# Fitting a nanobody to a bacterial GRAM domain

Oily side chains gain from being buried, while charged groups and backbone atoms need a partner to replace the water they lose. This site on a bacterial GRAM domain-containing protein presents both problems, with hydrophobic patches set among charges and exposed loops.

The target sequence is: MAKSILYHLFGFGKIPKRYRSDIEKEGVIFQDEGLAIVLRYRNFRAPNAYYGRKISLIVGSVVLTKNRFACYRGNIIPPVFEVPVEHKAFKAFDFSIDDKARLRVVIDAPAFQEGWKGTIDCRIPSENARKFLRFLTIAKP

The starting nanobody, 114 residues long, is: DVQLQESGGGLVQAGGSLRLSCAASGSLSSFFLVGWWRQAPGKEREFVARISSNGGTLLADSVKGRFTISIDSAENTLALQMNRLKPEDTAVYYCFALFRDEYWGQGTQVTVSS

Structure prediction before any mutation:
């Protein structure tokens, strides 16, 4: 999987500095930075967002530690997702490999916040996509 | 370089109990997940149970209520307590550990007779 040219030139899509110390202390299993991540929203509703169908391209990062699974959009808050491993919301994540060999993470929005609706379908072109899939599948309740 | 050694397998009558142990050459708390898979003759290896570094457990539906997984941190051993054993539990049981790679033990035979 190719890193974004924005990452190579400007360092876009790094793990935010505010999380780096904690992530290192947790024990990094896999991480990737500078990824051109595709976000697909379907029937998504939250207090300040309504998307019947929306596709966004971001430059971001993905990390699995002993304590968290997270996808960051550079320094932009909030992250795409950030969940403790074994949090009950993790049950609502579906993991697969797509036709372009990207890690596919489908998130049921109500699982994160009561009252939210729809789904977020994340296509994450990590070189560790198959390793992420295997480890997350064994971890998921 | 991580070595896993199972013990505690054997022959038991249906309804009986066995306790499997897995000793590791490295600290079990250093792994993301540790657990057990099993393989019956002529079948694919199947998931039995795992426990995370945070203590969270997951058991396969076929063994829920009968099996318990635990870690003894002082002894650095992983255990699988198997109660109310059935003939269909007959298999080779493998200890596994995951961090950046997968590590597997040699397996221990469990045979449940009617």
């Amino acid at each position: 999987m190719a890193k974004s040219i924005l990452y190579h030139l400007f360092g876009f899509g790094k793990i935010p500095k505010r999380y780096r110390s904690d992530i290192e202390k947790e024990g990094v299993i896999f991480q990737d930075e500078g990824l051109a991540i595709v976000l697909r929203y379907r029937n998504f509703r939250a207090p300040n967002a309504y998307y019947g169908r929306k596709i966004s391209l971001i430059v971001g990062s993905v990390v699995l530690t002993k304590n968290r699974f997270a996808c960051y959009r550079g320094n932009i808050i909030p992250p795409v997702f950030e969940v403790p491993v074994e949090h009950k919301a993790f049950k609502a994540f579906d993991f697969s490999i797509d036709d372009k060999a990207r890690l596919r993470v489908v998130i049921d929005a109500p699982a994160f916040q009561e009252g939210w609706k729809g789904t977020i379908d994340c296509r994450i072109p990590s070189e560790n996509a198959r390793k992420f899939l295997r480890f997350l599948t064994i971890a998921k309740p | 370089d991580v070595q896993l050694q199972e013990s505690g397998g054997g022959l038991v009558q249906a309804g009986g109990s066995l306790r499997l142990s897995c000793a590791a050459s490295g600290s079990l708390s250093s792994f993301f997940l540790v657990g057990w898979w099993r393989q019956a003759p002529g079948k694919e290896r199947e998931f039995v149970a795992r426990i995370s570094s945070n203590g969270g457990t997951l058991l396969a539906d076929s063994v829920k209520g009968r099996f318990t997984i635990s870690i003894d941190s002082a002894e650095n051993t992983l255990a699988l307590q198997m109660n109310r054993l059935k003939p269909e539990d007959t298999a080779v049981y493998y200890c596994f550990a995951l961090f950046r790679d997968e590590y597997w033990g040699q397996g221990t035979q469990v045979t449940v007779s009617s």

Every structure and binding outcome here comes from computation, not experiment. Numbering runs sequentially along each chain, without an antibody scheme.

The site joins a helical face (Lys131, Arg134, Phe135, Ile138, Ala139), strand residues including Ile29, and loops bearing Val28, Lys66, Glu86 and Pro141. The nanobody meets it with its binding loops, CDR1, CDR2 and CDR3. Each design is compared with the parent sequence, meaning the best so far.

## Arg50Val

Is binding lost with Arg50Val? Yes, predicted binding falls sharply. In CDR2, Arg50 forms a salt bridge with the target's Glu86 and hydrogen bonds to the backbone of Ile138 and Ala139. Short, nonpolar valine can do neither, which may explain why the variant finds no reliable pose.

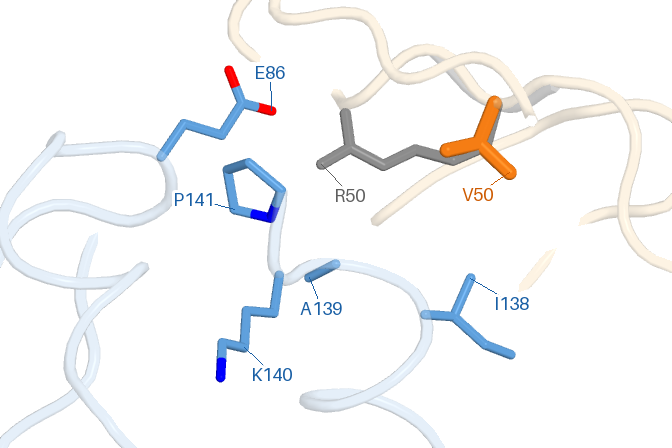
Arg50Val laid onto the parent's pose near target Glu86, Ile138 and Ala139, with the old side chain gray, the new one orange and target residues blue. Only one of the repeated predictions is pictured each time, with dashes for its possible hydrogen bonds; the text counts only contacts that most of the models share.

## Ser29Ile/Ser30Arg

Does Ser29Ile/Ser30Arg hurt binding? Yes, badly, in the prediction. Both CDR1 serines make backbone hydrogen bonds to the target's Lys66. Arg30 keeps its bond, but the new isoleucine only grazes that lysine, and the binder's Phe32 loses contact with target Leu64, Val85 and Phe135. The lost bond or the added positive charge near Lys66 could be responsible.

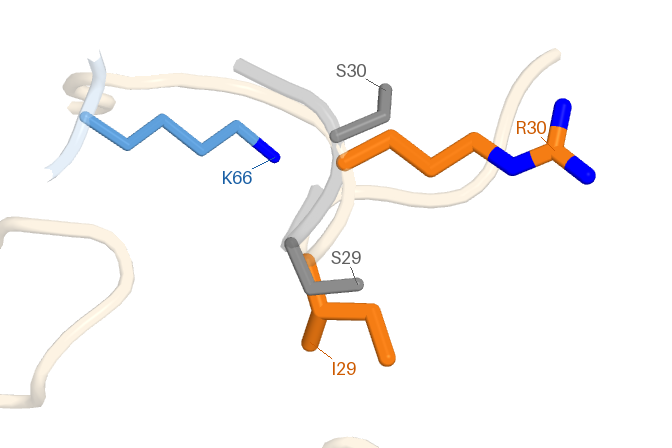
Ser29Ile/Ser30Arg beside the target's Lys66.

## Arg50Asn

How does Arg50Asn stack up against the parent sequence? Behind it on predicted binding. Asparagine only brushes the target's Ile138 and Pro141, giving up arginine's salt bridge and hydrogen bonds. The binder's Phe47 gains contact with Pro141, but Ser29 loses its bond to Lys66. Polarity without reach or charge seems insufficient here.

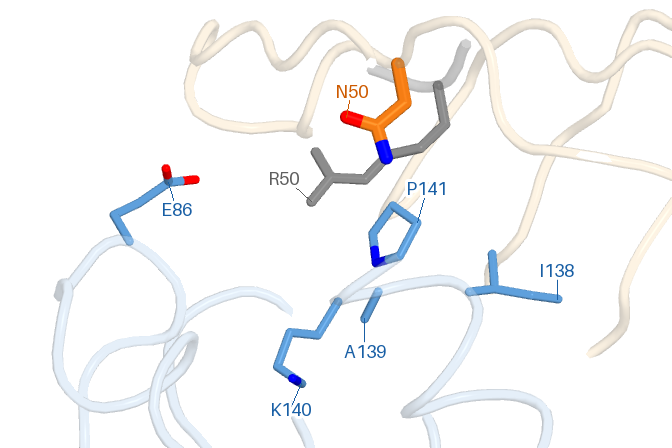
Arg50Asn with target Glu86, Ile138, Ala139 and Pro141.

## Ser52Arg/Ser53Thr

Does Ser52Arg/Ser53Thr strengthen, weaken or preserve binding? It weakens it, by this estimate. CDR2 position 52 trades a hydrogen bond to the target's Glu86 for one to the Ala139 backbone, while position 53 still hardly reaches Lys66. The binder's Arg50 also loses its salt bridge, perhaps because neighbouring arginines crowd and repel each other.

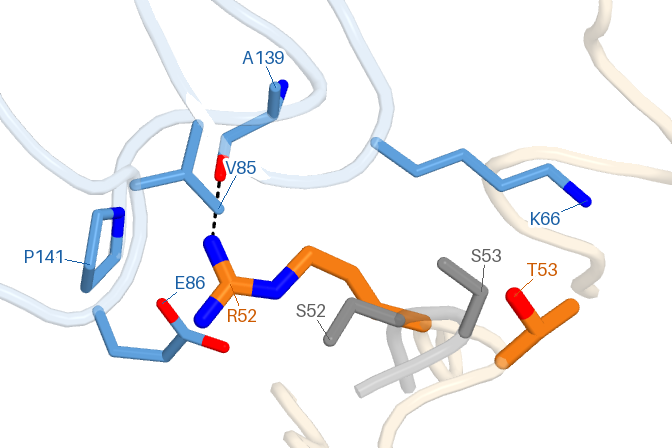
Ser52Arg/Ser53Thr near target Lys66, Glu86 and Ala139.

## Phe96His

Is binding lost with Phe96His? No, predicted binding improves. At the base of CDR3, phenylalanine rests against the target's Ile138, whereas the smaller, more polar histidine scarcely meets it. The binder's Arg100 gains a backbone hydrogen bond to target Lys131, while Phe32 leaves Leu64, Val85 and Phe135. These contacts do not readily explain the gain. His96 joins the parent sequence.

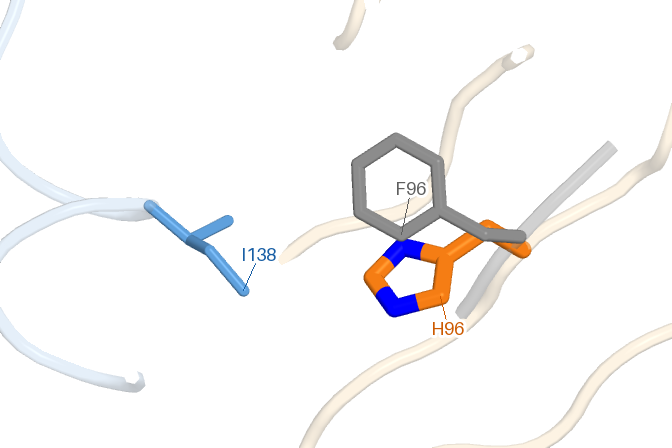
Phe96His beside the target's Ile138.

## Leu98Arg/Phe99Tyr/Arg100Tyr

Does Leu98Arg/Phe99Tyr/Arg100Tyr hurt binding? Yes, the predicted loss is large. In the parent's CDR3, Leu98 lies against target Phe135 and Ile138, Phe99 covers Gly27, Val28, Ile29 and Lys66, and Arg100 hydrogen bonds to Val28 and Lys131. The variant has no dependable placement. A charge on that hydrophobic helical patch is a plausible cause, though no replacement is isolated.

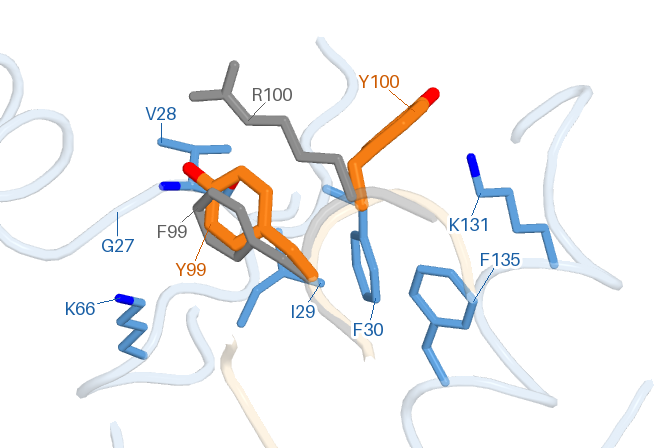
Phe99Tyr and Arg100Tyr laid onto the parent's pose near target Val28, Ile29, Lys66 and Lys131.

## Leu98Val/Glu102Leu

How does Leu98Val/Glu102Leu compare with the parent sequence? Far behind on predicted binding, with its pose left uncertain. Valine shortens the side chain facing target Phe135 and Ile138. Leucine removes the negative charge with which CDR3's Glu102 pairs with target Arg134. Either could be costly.

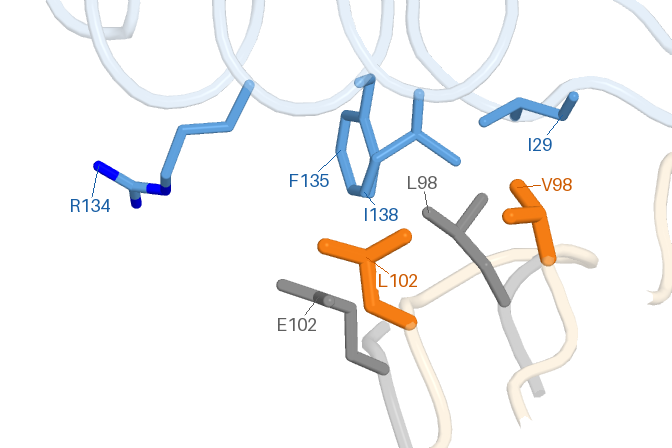
Leu98Val/Glu102Leu with target Arg134, Phe135 and Ile138.

## Asn54Phe

What is the best estimate for Asn54Phe: stronger, weaker or unchanged binding? Much weaker, as modelled. In CDR2, Asn54 hydrogen bonds to the target's Glu86 and the Lys66 backbone. Phenylalanine lies across Lys66, Asn67, Val85 and Glu86, but probably covers polar groups without offering them a partner.

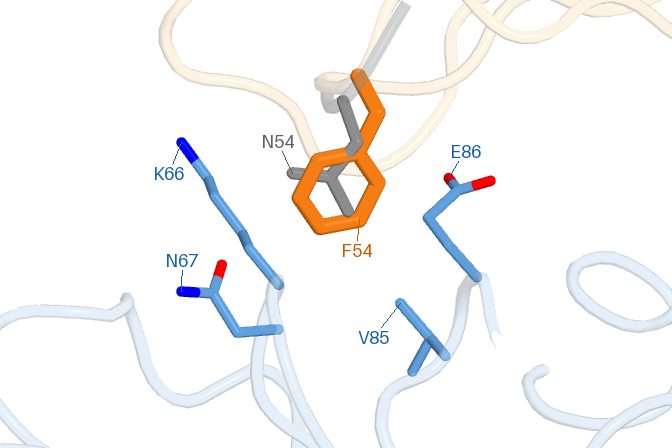
Asn54Phe among target Lys66, Asn67, Val85 and Glu86.

## Leu33Ile/Arg50Lys

Is binding lost with Leu33Ile/Arg50Lys? No, a gain is predicted. Isoleucine keeps CDR1's contact with target Ile138 and Ala139. In this parent, Arg50 bonds only to the Ala139 backbone, and lysine bonds instead to the backbone of Ile138 and Lys140. A long, positive side chain plausibly suits the carbonyls at the helix end, although the credit belongs to the pair. Both replacements carry forward.

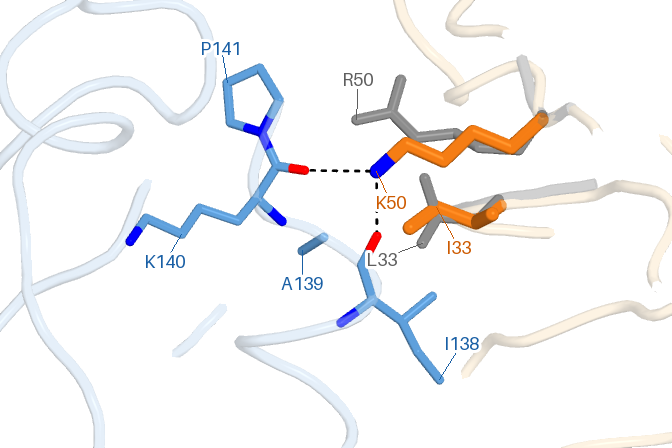
Leu33Ile/Arg50Lys with target Ile138, Ala139 and Lys140.

## Phe32Thr

Does Phe32Thr hurt binding? Yes, severely, according to the prediction. This CDR1 ring spans the target's Ile29, Lys66 and Ala139, linking strand, loop and helix. Threonine is probably too small and polar to fill that space, and no convincing pose emerges.

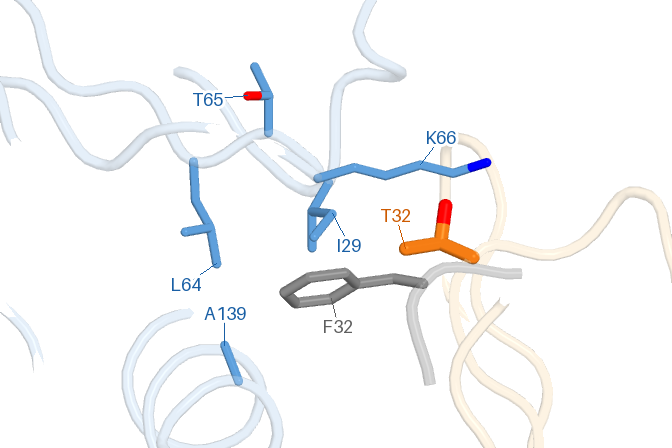
Phe32Thr near target Ile29, Lys66 and Ala139.

## Ser53Gln/Arg100Asp

Where does Ser53Gln/Arg100Asp stand against the parent sequence? Far behind on predicted binding, with no trustworthy pose. Ser53 merely skims the target's Lys66, whereas Arg100 hydrogen bonds to the Val28 backbone. Aspartate cannot donate a side-chain hydrogen bond and may repel backbone carbonyls, but the larger glutamine could also contribute.

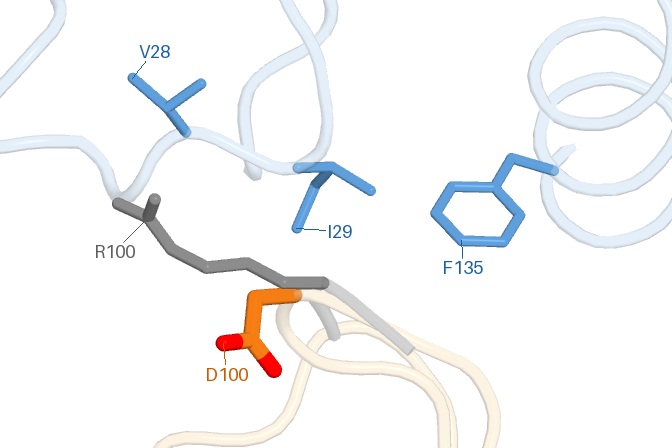
Arg100Asp near target Val28, Ile29 and Phe135.

## Ser52Tyr/Asn54Ser/Arg100Gln

Would Ser52Tyr/Asn54Ser/Arg100Gln strengthen, weaken or preserve binding? Strengthen it, by this estimate. In this parent, Ser52 has no steady contact and Asn54 only grazes target Val85 and Glu86. Tyr52 now leans on Glu86 and Ala139 and hydrogen bonds to the latter's backbone, while Ser54 bonds to Glu86.

Gln100 keeps the bonds to target Val28 and Lys131 and adds contact with Ile29, suggesting that a neutral donor can serve here. The binder's Phe32 also regains Val85, and Glu102 reaches Ile138. All three replacements enter the parent sequence, their separate contributions unknown.

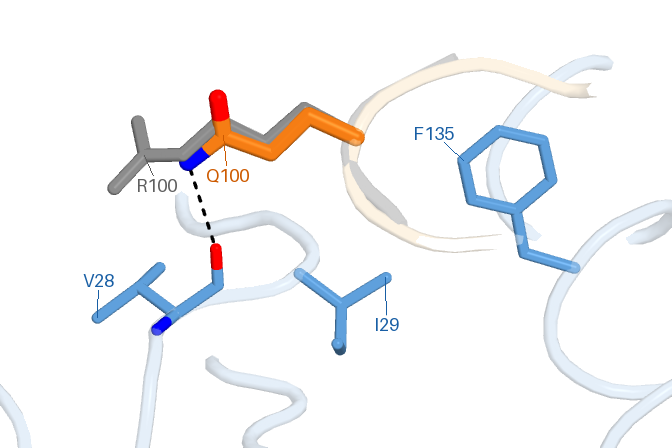
Arg100Gln with target Val28, Ile29 and Phe135.

## Glu102Trp

Is binding lost with Glu102Trp? Yes, predicted binding drops steeply and the pose becomes unreliable. Glu102 lies along the target's Arg134, Phe135 and Ile138 and forms a salt bridge with the arginine. Tryptophan adds bulk and removes the charge, apparently a poor exchange.

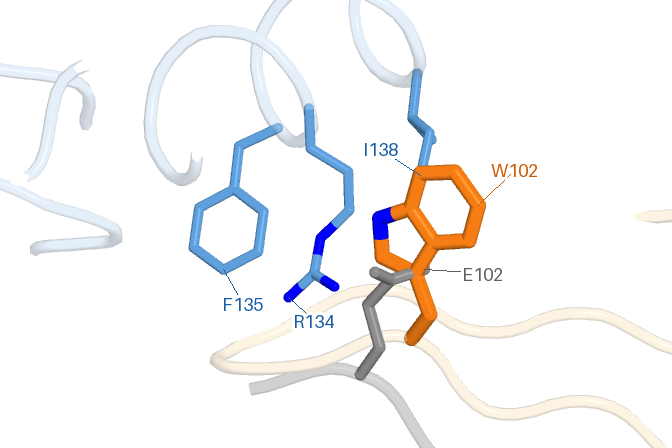
Glu102Trp with target Arg134, Phe135 and Ile138.

## Ser30Tyr

Does Ser30Tyr hurt binding? No, predicted binding is essentially unchanged. The hydrogen bond to the target's Lys66 uses the binder's backbone, which likely explains why it survives a much larger side chain. The parent sequence keeps serine.

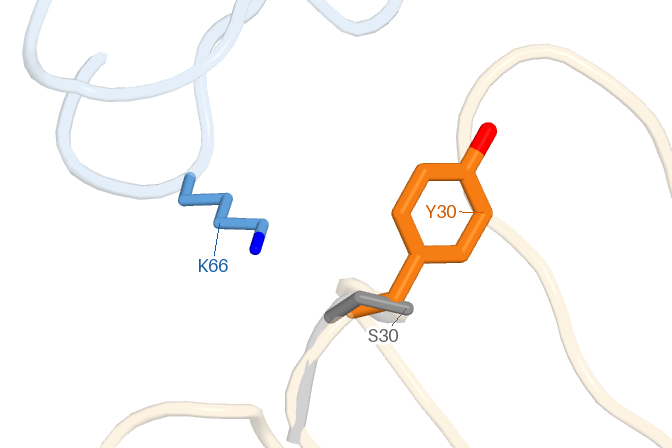
Ser30Tyr beside the target's Lys66.

## Gly56Asp/Glu102His

How does Gly56Asp/Glu102His measure up to the parent sequence? Far behind on predicted binding, without a credible pose. CDR2's Gly56 sits just within reach of target Glu86, so aspartate may bring like charges together. Histidine also removes the acid that pairs with target Arg134, and the two effects cannot be separated.

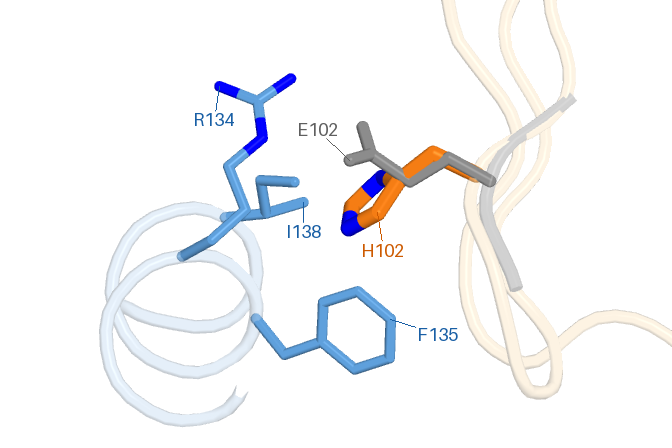
Glu102His laid onto the parent's pose near target Arg134, Phe135 and Ile138.

## What this target wants

The best design carries Leu33Ile/Arg50Lys/Ser52Tyr/Asn54Ser/Phe96His/Arg100Gln. It is predicted to bind far better than the starting nanobody, with a confidently modelled interface.

Its sequence is: DVQLQESGGGLVQAGGSLRLSCAASGSLSSFFIVGWWRQAPGKEREFVAKIYSSGGTLLADSVKGRFTISIDSAENTLALQMNRLKPEDTAVYYCHALFQDEYWGQGTQVTVSS

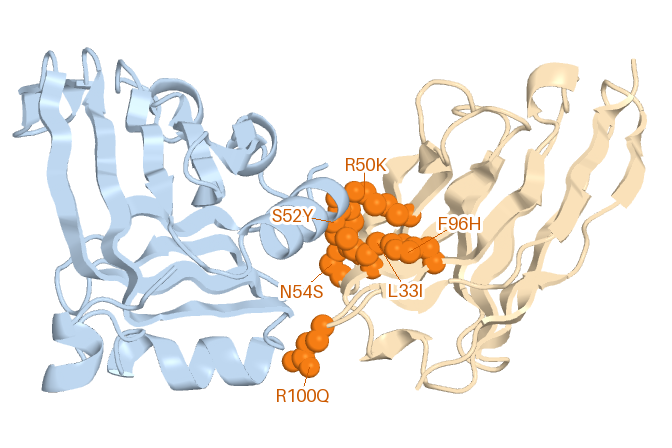
The final complex, with the target pale blue, the binder pale orange and side chains that differ from the start as orange spheres.

The predictions favor a hydrophobic centre. The binder's Phe32 and Phe99 cover the region around target Ile29 and Lys66, while Ile33 and Leu98 meet the helix at Phe135, Ile138 and Ala139. Histidine is preferred to phenylalanine at binder position 96, for unclear reasons.

Around that centre, they favor matched polar groups. Binder position 50 suits a long, positive donor for the target's helix end, with Tyr52 alongside and a small polar residue at 54 for target Glu86. Position 100 suits a donor such as glutamine for the target's Val28 backbone. The binder's Asp101 and Glu102 pair with target Lys131 and Arg134, and every design replacing Glu102 fares far worse. Binder position 30 accepts serine or tyrosine.

The predictions argue against shrinking the binder's Phe32, shortening and neutralizing position 50, placing an oily ring at 54 or giving up the acid at 102. Changes to Leu98 and new acids at 56 or 100 also look risky, though they appear only alongside other replacements.